# Mutating a minibinder against a TIGR03086 family protein

The target is a TIGR03086 family protein from Actinomycetota: MSTQTFEQAIASTRGVMAAITPEQLQASTPCESWDVSEVINHIIAGQGFFVAGMQGKPPAEAADYAAGDYLAAFDEATAASLAAFSAEGVLQQMVKMPFGEMPGFAVLGLATTDTFQHGWDLAKATGQDTNLAPELAAGLLAQSQQAISDSFRGPEGAPFGAQQEVDADASNADQLAGFLGRQQ

The starting design is a 66-residue minibinder: MKKLQNFKSLGEFSESVAIAIMALINLLNEFSEDEIEEMDEDTRELVKRMKKYYKENFPEEVKLKQ

Modelled complex:
Amino acid sequence: MSTQTFEQAIASTRGVMAAITPEQLQASTPCESWDVSEVINHIIAGQGFFVAGMQGKPPAEAADYAAGDYLAAFDEATAASLAAFSAEGVLQQMVKMPFGEMPGFAVLGLATTDTFQHGWDLAKATGQDTNLAPELAAGLLAQSQQAISDSFRGPEGAPFGAQQEVDADASNADQLAGFLGRQQ
Amino acid sequence: MKKLQNFKSLGEFSESVAIAIMALINLLNEFSEDEIEEMDEDTRELVKRMKKYYKENFPEEVKLKQ
């Protein structure tokens, strides 16, 4: 896996963040426990979490990035995570994350989906167009659907419940969000 | 305070982690022992390490192919 898909997710979410107004920072989001500012902080702190995992270091201290120039903070954080994923050989090495060991390419995939999906949460919360990056969204949806096999669905203790209902003509990004439990 | 939360308390991040782990398990289940032995040395070592780890941690999901 190259970093290209992650770069596309970064660009998509940055565009959404740039259109948020100060008046919207306390608006609720599809992440029921988080307002817009808290989603912004999660996205940015998440990059540091990925860097720490890829480099075998403790996570950096969290900050209230949304209280300042969070676009600058996002740019700095994603430059660091992109550099960490771009290091030679790192994608084929086992990485110790707090939730388990996985190869670097799986951490990159996780970072891609997390960054993109929270961009959707922000767009939804702030009244922006949620038809985000249709080709990227289609790929992430297909990947996510393949990950949820019959062994992970159903009543006998599957890790996922039923996906949220989405209109048949919904955009690829809306379908991904529904698959990941966001109500439309 | 509540605006600065770690990853383990956030459900949306937990879902992305589950997808990543399940995608890995599905990938590992695609390869037979013979196919793994035909991989180049670095790839074979990585795949064997992943199968060992995920068999130990998700034993019902990781299958052994002939």

The site is largely hydrophobic. The binder's second helix lies across target residues F49, F50, F99, L110, I148, F152 and F160, with the target's charged D114 and R182 alongside. Its fourth helix meets the target strands carrying M94 and G100 through P103, where binder residues Y53 and Y54 hydrogen-bond to the backbone of target E101.

All structures here are predicted, and each mutation's effect is inferred from those predictions rather than measured. Every mutant is compared with its parent, the best design up to that point.

## A23L/L24I

Computed binding goes up with A23L/L24I, a pair of mutations in the binder's second helix. Alanine at position 23 only grazes target A147, whereas leucine rests against both A147 and Q143. Next door, isoleucine keeps the old leucine's contacts with target M102, P103 and A106 but gives up F105. Binder Y54 also settles against target E101.

The longer reach of L23 is a plausible source of the gain, though neither mutation is tested alone. This mutant becomes the parent.

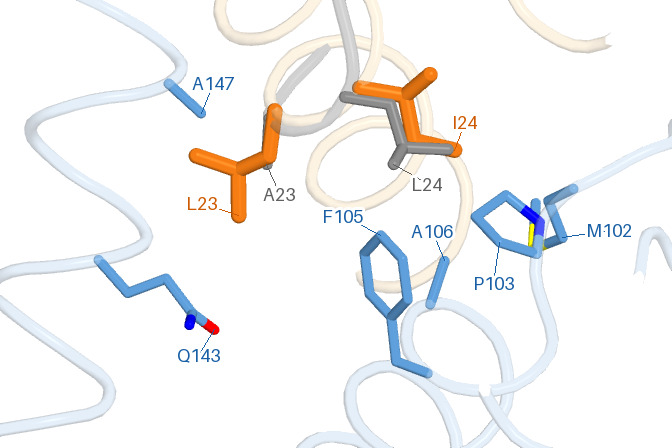
A23L/L24I, with old side chains in gray, new ones in orange, and target M102, P103, F105, A106, Q143 and A147 in blue. Throughout, dashed lines are the polar contacts of just the one model drawn; some don't hold up in repeat predictions, and the text doesn't count them.

## A18I

A18I, also in the second helix, raises computed binding. Both alanine and isoleucine touch target F160, but the larger side chain probably covers more of that aromatic ring. Contacts also appear in the binder's first helix, where L4 meets target F152 and K8 meets target P159. I18 is carried forward.

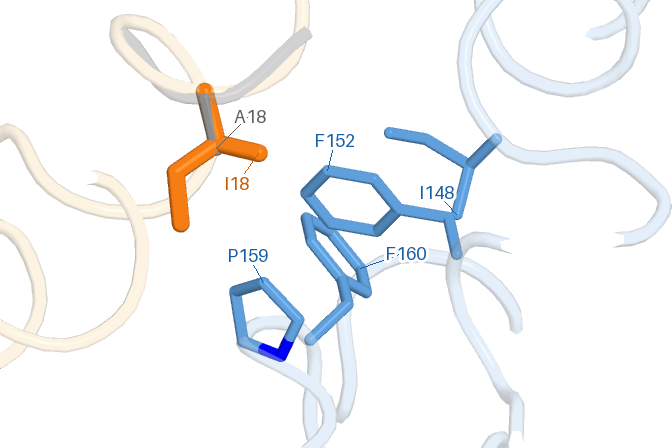
A18I beside target I148, F152, P159 and F160.

## I24K

With I24K, computed binding goes down sharply. The parent's isoleucine sits against target M102, P103 and A106, all nonpolar. The mutant cannot be placed reliably on the target, so its contacts are unknown. A likely explanation is that lysine would have to shed water to enter a patch that offers its charge nothing in return. The parent keeps I24.

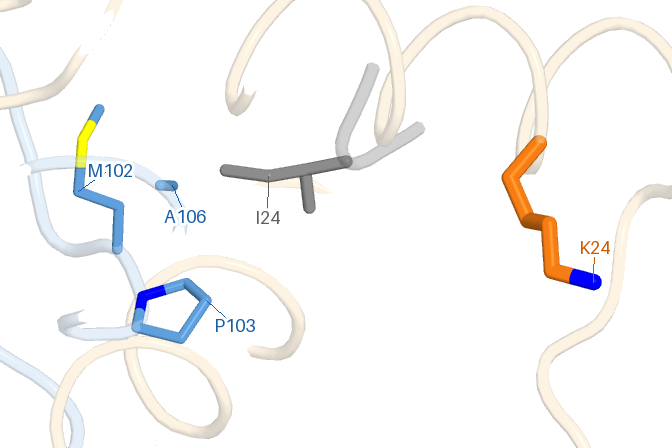
I24K laid onto the parent's pose, near target M102, P103 and A106.

## Q5R/V17A/Y53M

The triple mutant Q5R/V17A/Y53M sends computed binding far down. In the parent, Q5 of the first helix hydrogen-bonds to the backbone of target G157 and lies along A158 and P159. Binder V17 touches target F99 and L110, while binder Y53 covers target G100 and E101 and bonds to the latter's backbone.

No dependable bound structure emerges. Lost hydrogen bonds or the smaller side chain at 17 could be responsible, but their effects cannot be separated. All three mutations are dropped.

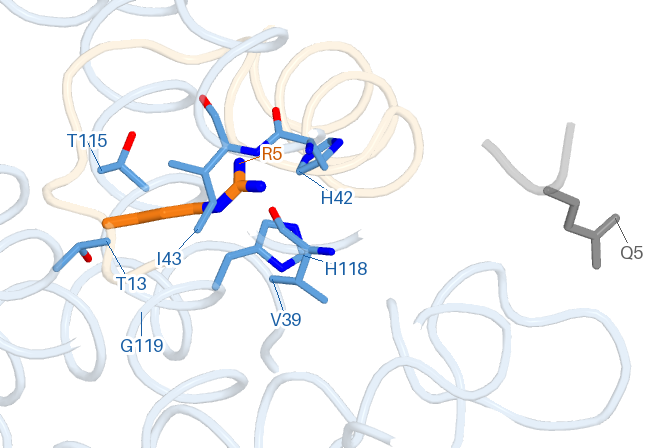
Q5R superimposed on the parent's pose, with target T13, V39, H42, I43, T115, H118 and G119 drawn.

## Q5F/S14G/S16L

Q5F/S14G/S16L moves computed binding up. In the second helix, S16 touches target L110 and T113 and hydrogen-bonds to the backbone of D114. Leucine forfeits that bond but fits against all three residues and reaches target L180. Binder F5 likewise loses the bond to target G157 while staying on A158 and P159. Position 14 has no lasting contact before or after.

Elsewhere, binder I19 picks up target A147, and binder F13 loses target D114. Added nonpolar surface seems to outweigh the lost hydrogen bonds, although the credit belongs to the set. All three mutations stay.

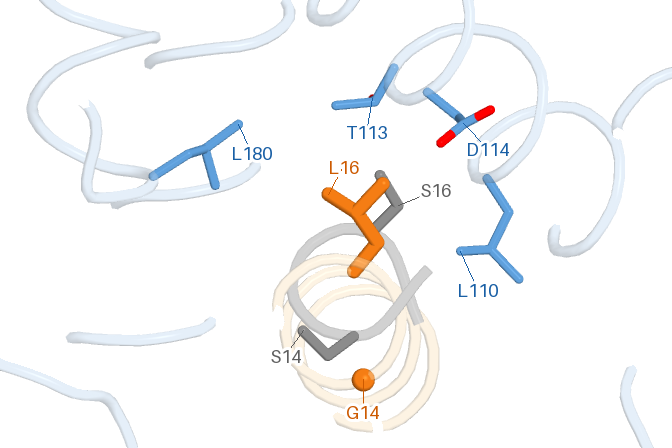
S16L and S14G, shown with target L110, T113, D114 and L180.

## E12F

Computed binding is about the same after E12F. At the start of the second helix, the glutamate forms a salt bridge with target R182 but also lies near the like-charged target D121. Phenylalanine removes both attraction and repulsion, and leans on target Q117, H118, L180 and R182. These changes may roughly cancel, and E12 remains.

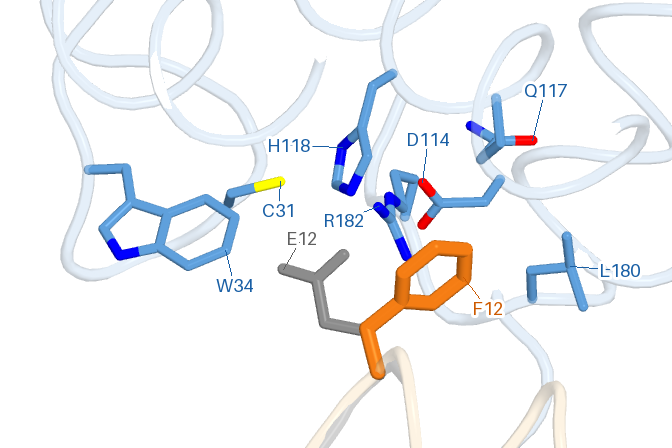
E12F among target residues including Q117, H118, L180 and R182.

## F5Y/I19V/N26H

F5Y/I19V/N26H lowers computed binding. Binder I19 spans target S144, A147, I148 and F160, but valine, one carbon smaller, retains only S144. Tyrosine at position 5 merely brushes target P159, where phenylalanine rested on both A158 and P159.

Binder H26 gains a hydrogen bond to target Q146, which the parent's asparagine hardly reaches, and binder F13 regains target D114. The lost hydrophobic contact apparently matters more than these additions. The parent stands.

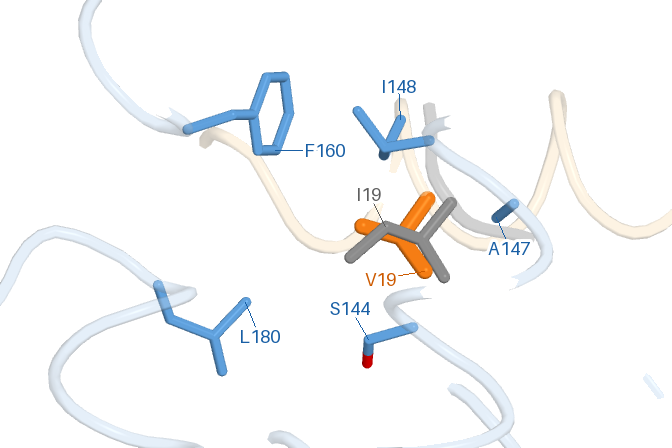
I19V with target S144, A147, I148, F160 and L180.

## L16I/M50E

Computed binding falls steeply for L16I/M50E. In the parent, L16 fits against target L110, T113, D114 and L180, and M50 in the fourth helix lies on target M94 and P103. The mutant has no trustworthy placement. Glutamate would bring a charge to a nonpolar patch, and isoleucine branches closer to the backbone than leucine, so either could spoil the fit. Neither is kept.

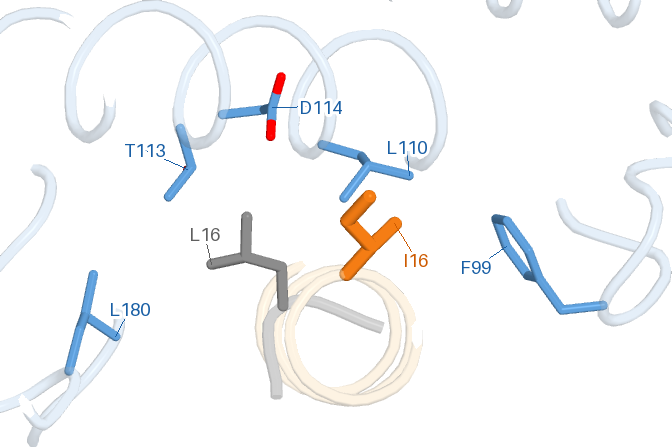
L16I with target F99, L110, T113, D114 and L180.

## E15K

The charge reversal E15K, in the second helix, takes computed binding up. The glutamate paired with target R182 in the starting design, but in the current parent it only touches target F160. Lysine keeps that contact, extends to target L180 and hydrogen-bonds to its backbone.

Lysine's long hydrocarbon stem and hydrogen-donating tip appear to suit a spot with both nonpolar side chains and an available carbonyl. Binder F5 also gains target F152, and binder E12 gains contact and a backbone hydrogen bond with target E32. K15 joins the parent.

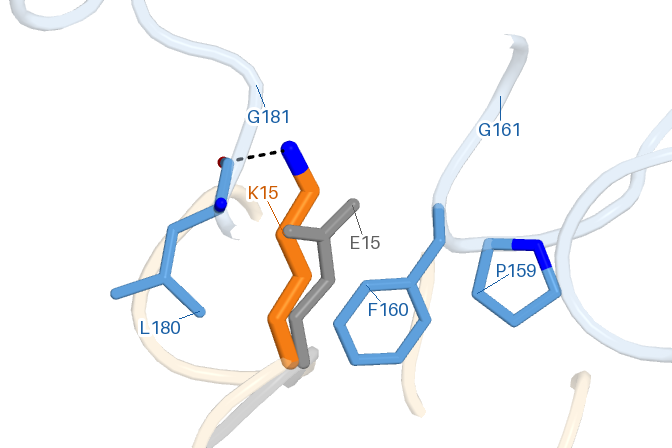
E15K near target P159, F160, G161, L180 and G181.

## I18T/Y54H

I18T/Y54H brings a large drop in computed binding. By now, binder I18 nestles against target F152, P159 and F160, while binder Y54 bonds to the backbone of target E101. Threonine would put a hydroxyl among nonpolar rings, and histidine may be too short to preserve the bond. With the mutant's position uncertain, both explanations are tentative. The pair is discarded.

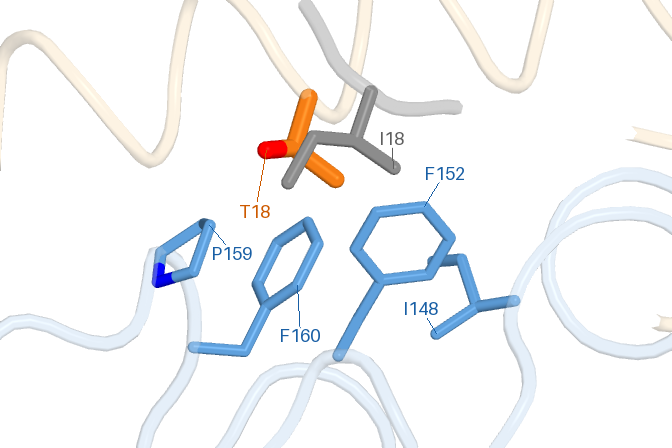
I18T beside target I148, F152, P159 and F160.

## E30Q/S32T

E30Q/S32T leaves computed binding essentially unchanged. Position 30 is in the second helix and position 32 in the following loop, and neither holds a contact with the target in either design. Binder F13 slips off target D114 without evident cost. The parent is retained.

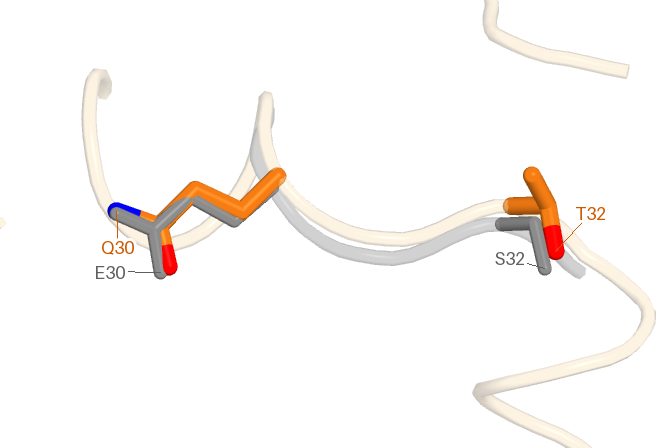
E30Q/S32T, with no target residue close enough to draw.

## L46P

Computed binding goes down with L46P. The leucine, in the fourth helix, rests on target Q92 and M94, whereas proline makes no consistent contact. Proline also lacks the backbone NH used in helical hydrogen bonding, which may explain why the changes spread. Binder Y53 loses target G100, and binder E12 loses its bond to target E32 and its packing against R182. A new contact between binder L10 and target F99 does not compensate, so L46 stays.

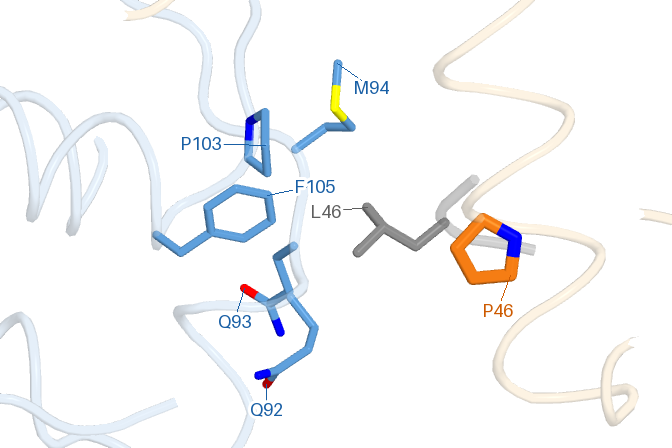
L46P with target Q92, Q93, M94, P103 and F105.

## K51Y

After K51Y, computed binding holds about level. Although this fourth-helix position is next to binder M50, neither lysine nor tyrosine engages the target. Binder A20 gains target M102 while binder K8 loses its packing against target G157. The mutation is not adopted.

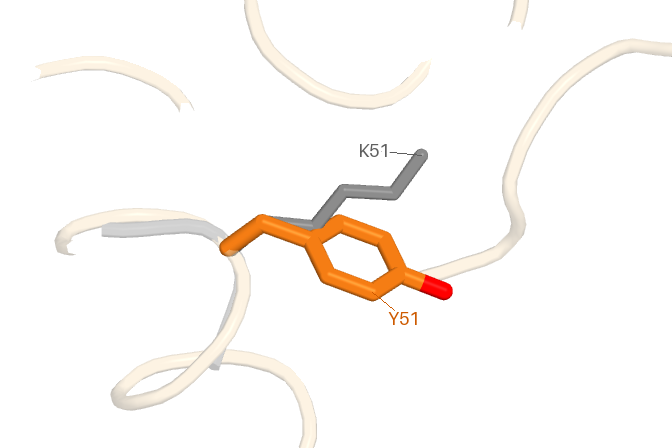
K51Y, with no target residue near enough to show.

## F7W/G11K/M50V

F7W/G11K/M50V drives computed binding a long way down. In the first helix, F7 touches target F99, but the bulkier tryptophan finds no stable partner. Binder loop residue G11 skims target E32, and lysine loses even that. Valine at 50 preserves the contacts with target M94 and P103.

Binder M1, L4 and F5 all leave target F152, while binder K8 and E12 meet target W34, and E12 also meets target C31. This suggests that the binder's N-terminal segment shifts, though no single mutation can be blamed. None is carried forward.

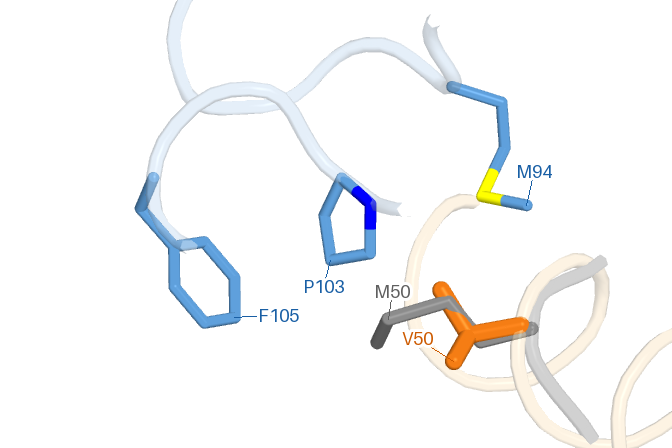
M50V against target M94, P103 and F105.

## S32T

On its own, S32T makes little difference to computed binding. Neither serine nor threonine at this loop position has a lasting target contact, consistent with E30Q/S32T. Binder R49 loses target M94 with no clear penalty, and the parent keeps S32.

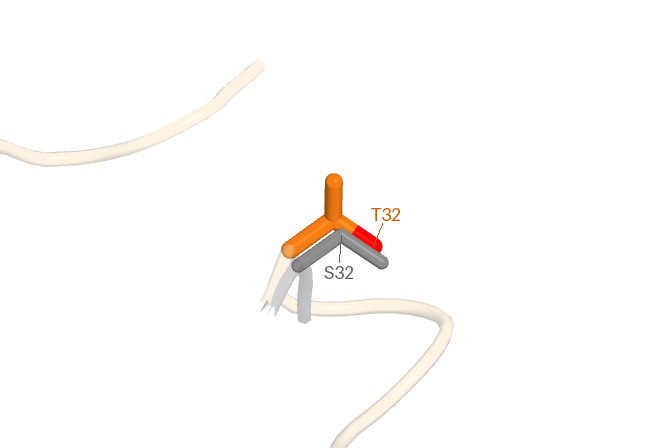
S32T, with no target residue within drawing range.

## The final design

The best design overall combines Q5F/S14G/E15K/S16L/A18I/A23L/L24I: MKKLFNFKSLGEFGKLVIIAIMLIINLLNEFSEDEIEEMDEDTRELVKRMKKYYKENFPEEVKLKQ

Its computed binding is far above that of the starting design, and its interface is predicted with confidence.

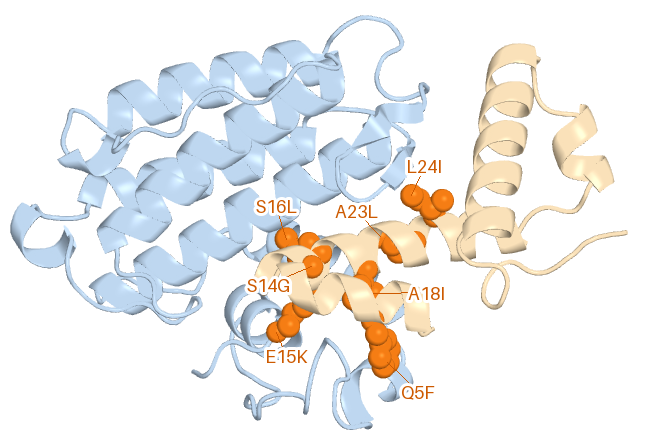
The final complex, with the target in pale blue, the binder in pale orange, and side chains that differ from the start as orange spheres.

## What this target wants

The predictions favor a broad hydrophobic face on the binder's second helix. Aromatic F13 meets target F49, F50 and F99. Sizeable aliphatic side chains follow: L16 by target T113 and L180, I18 and I19 around target F160, L23 on target A147, and I24 on target P103 and A106. At position 15, lysine is preferred to glutamate and reaches the backbone of target L180. Only A18I and E15K show their benefit in isolation.

On either side, the favored design keeps first-helix F5 on target F152 and P159, and F7 on target F99. Its fourth helix places nonpolar L46 and M50 on target M94, with Y53 and Y54 bonding to the backbone of target E101.

The predictions argue most directly against lysine at 24 and proline at 46. Smaller side chains at 17 through 19, glutamate at 50, tryptophan at 7 and replacement of Y53 or Y54 are also suspect, though each is seen only in combination. The mutations tried at 30, 32 and 51, away from the interface, offer no predicted gain.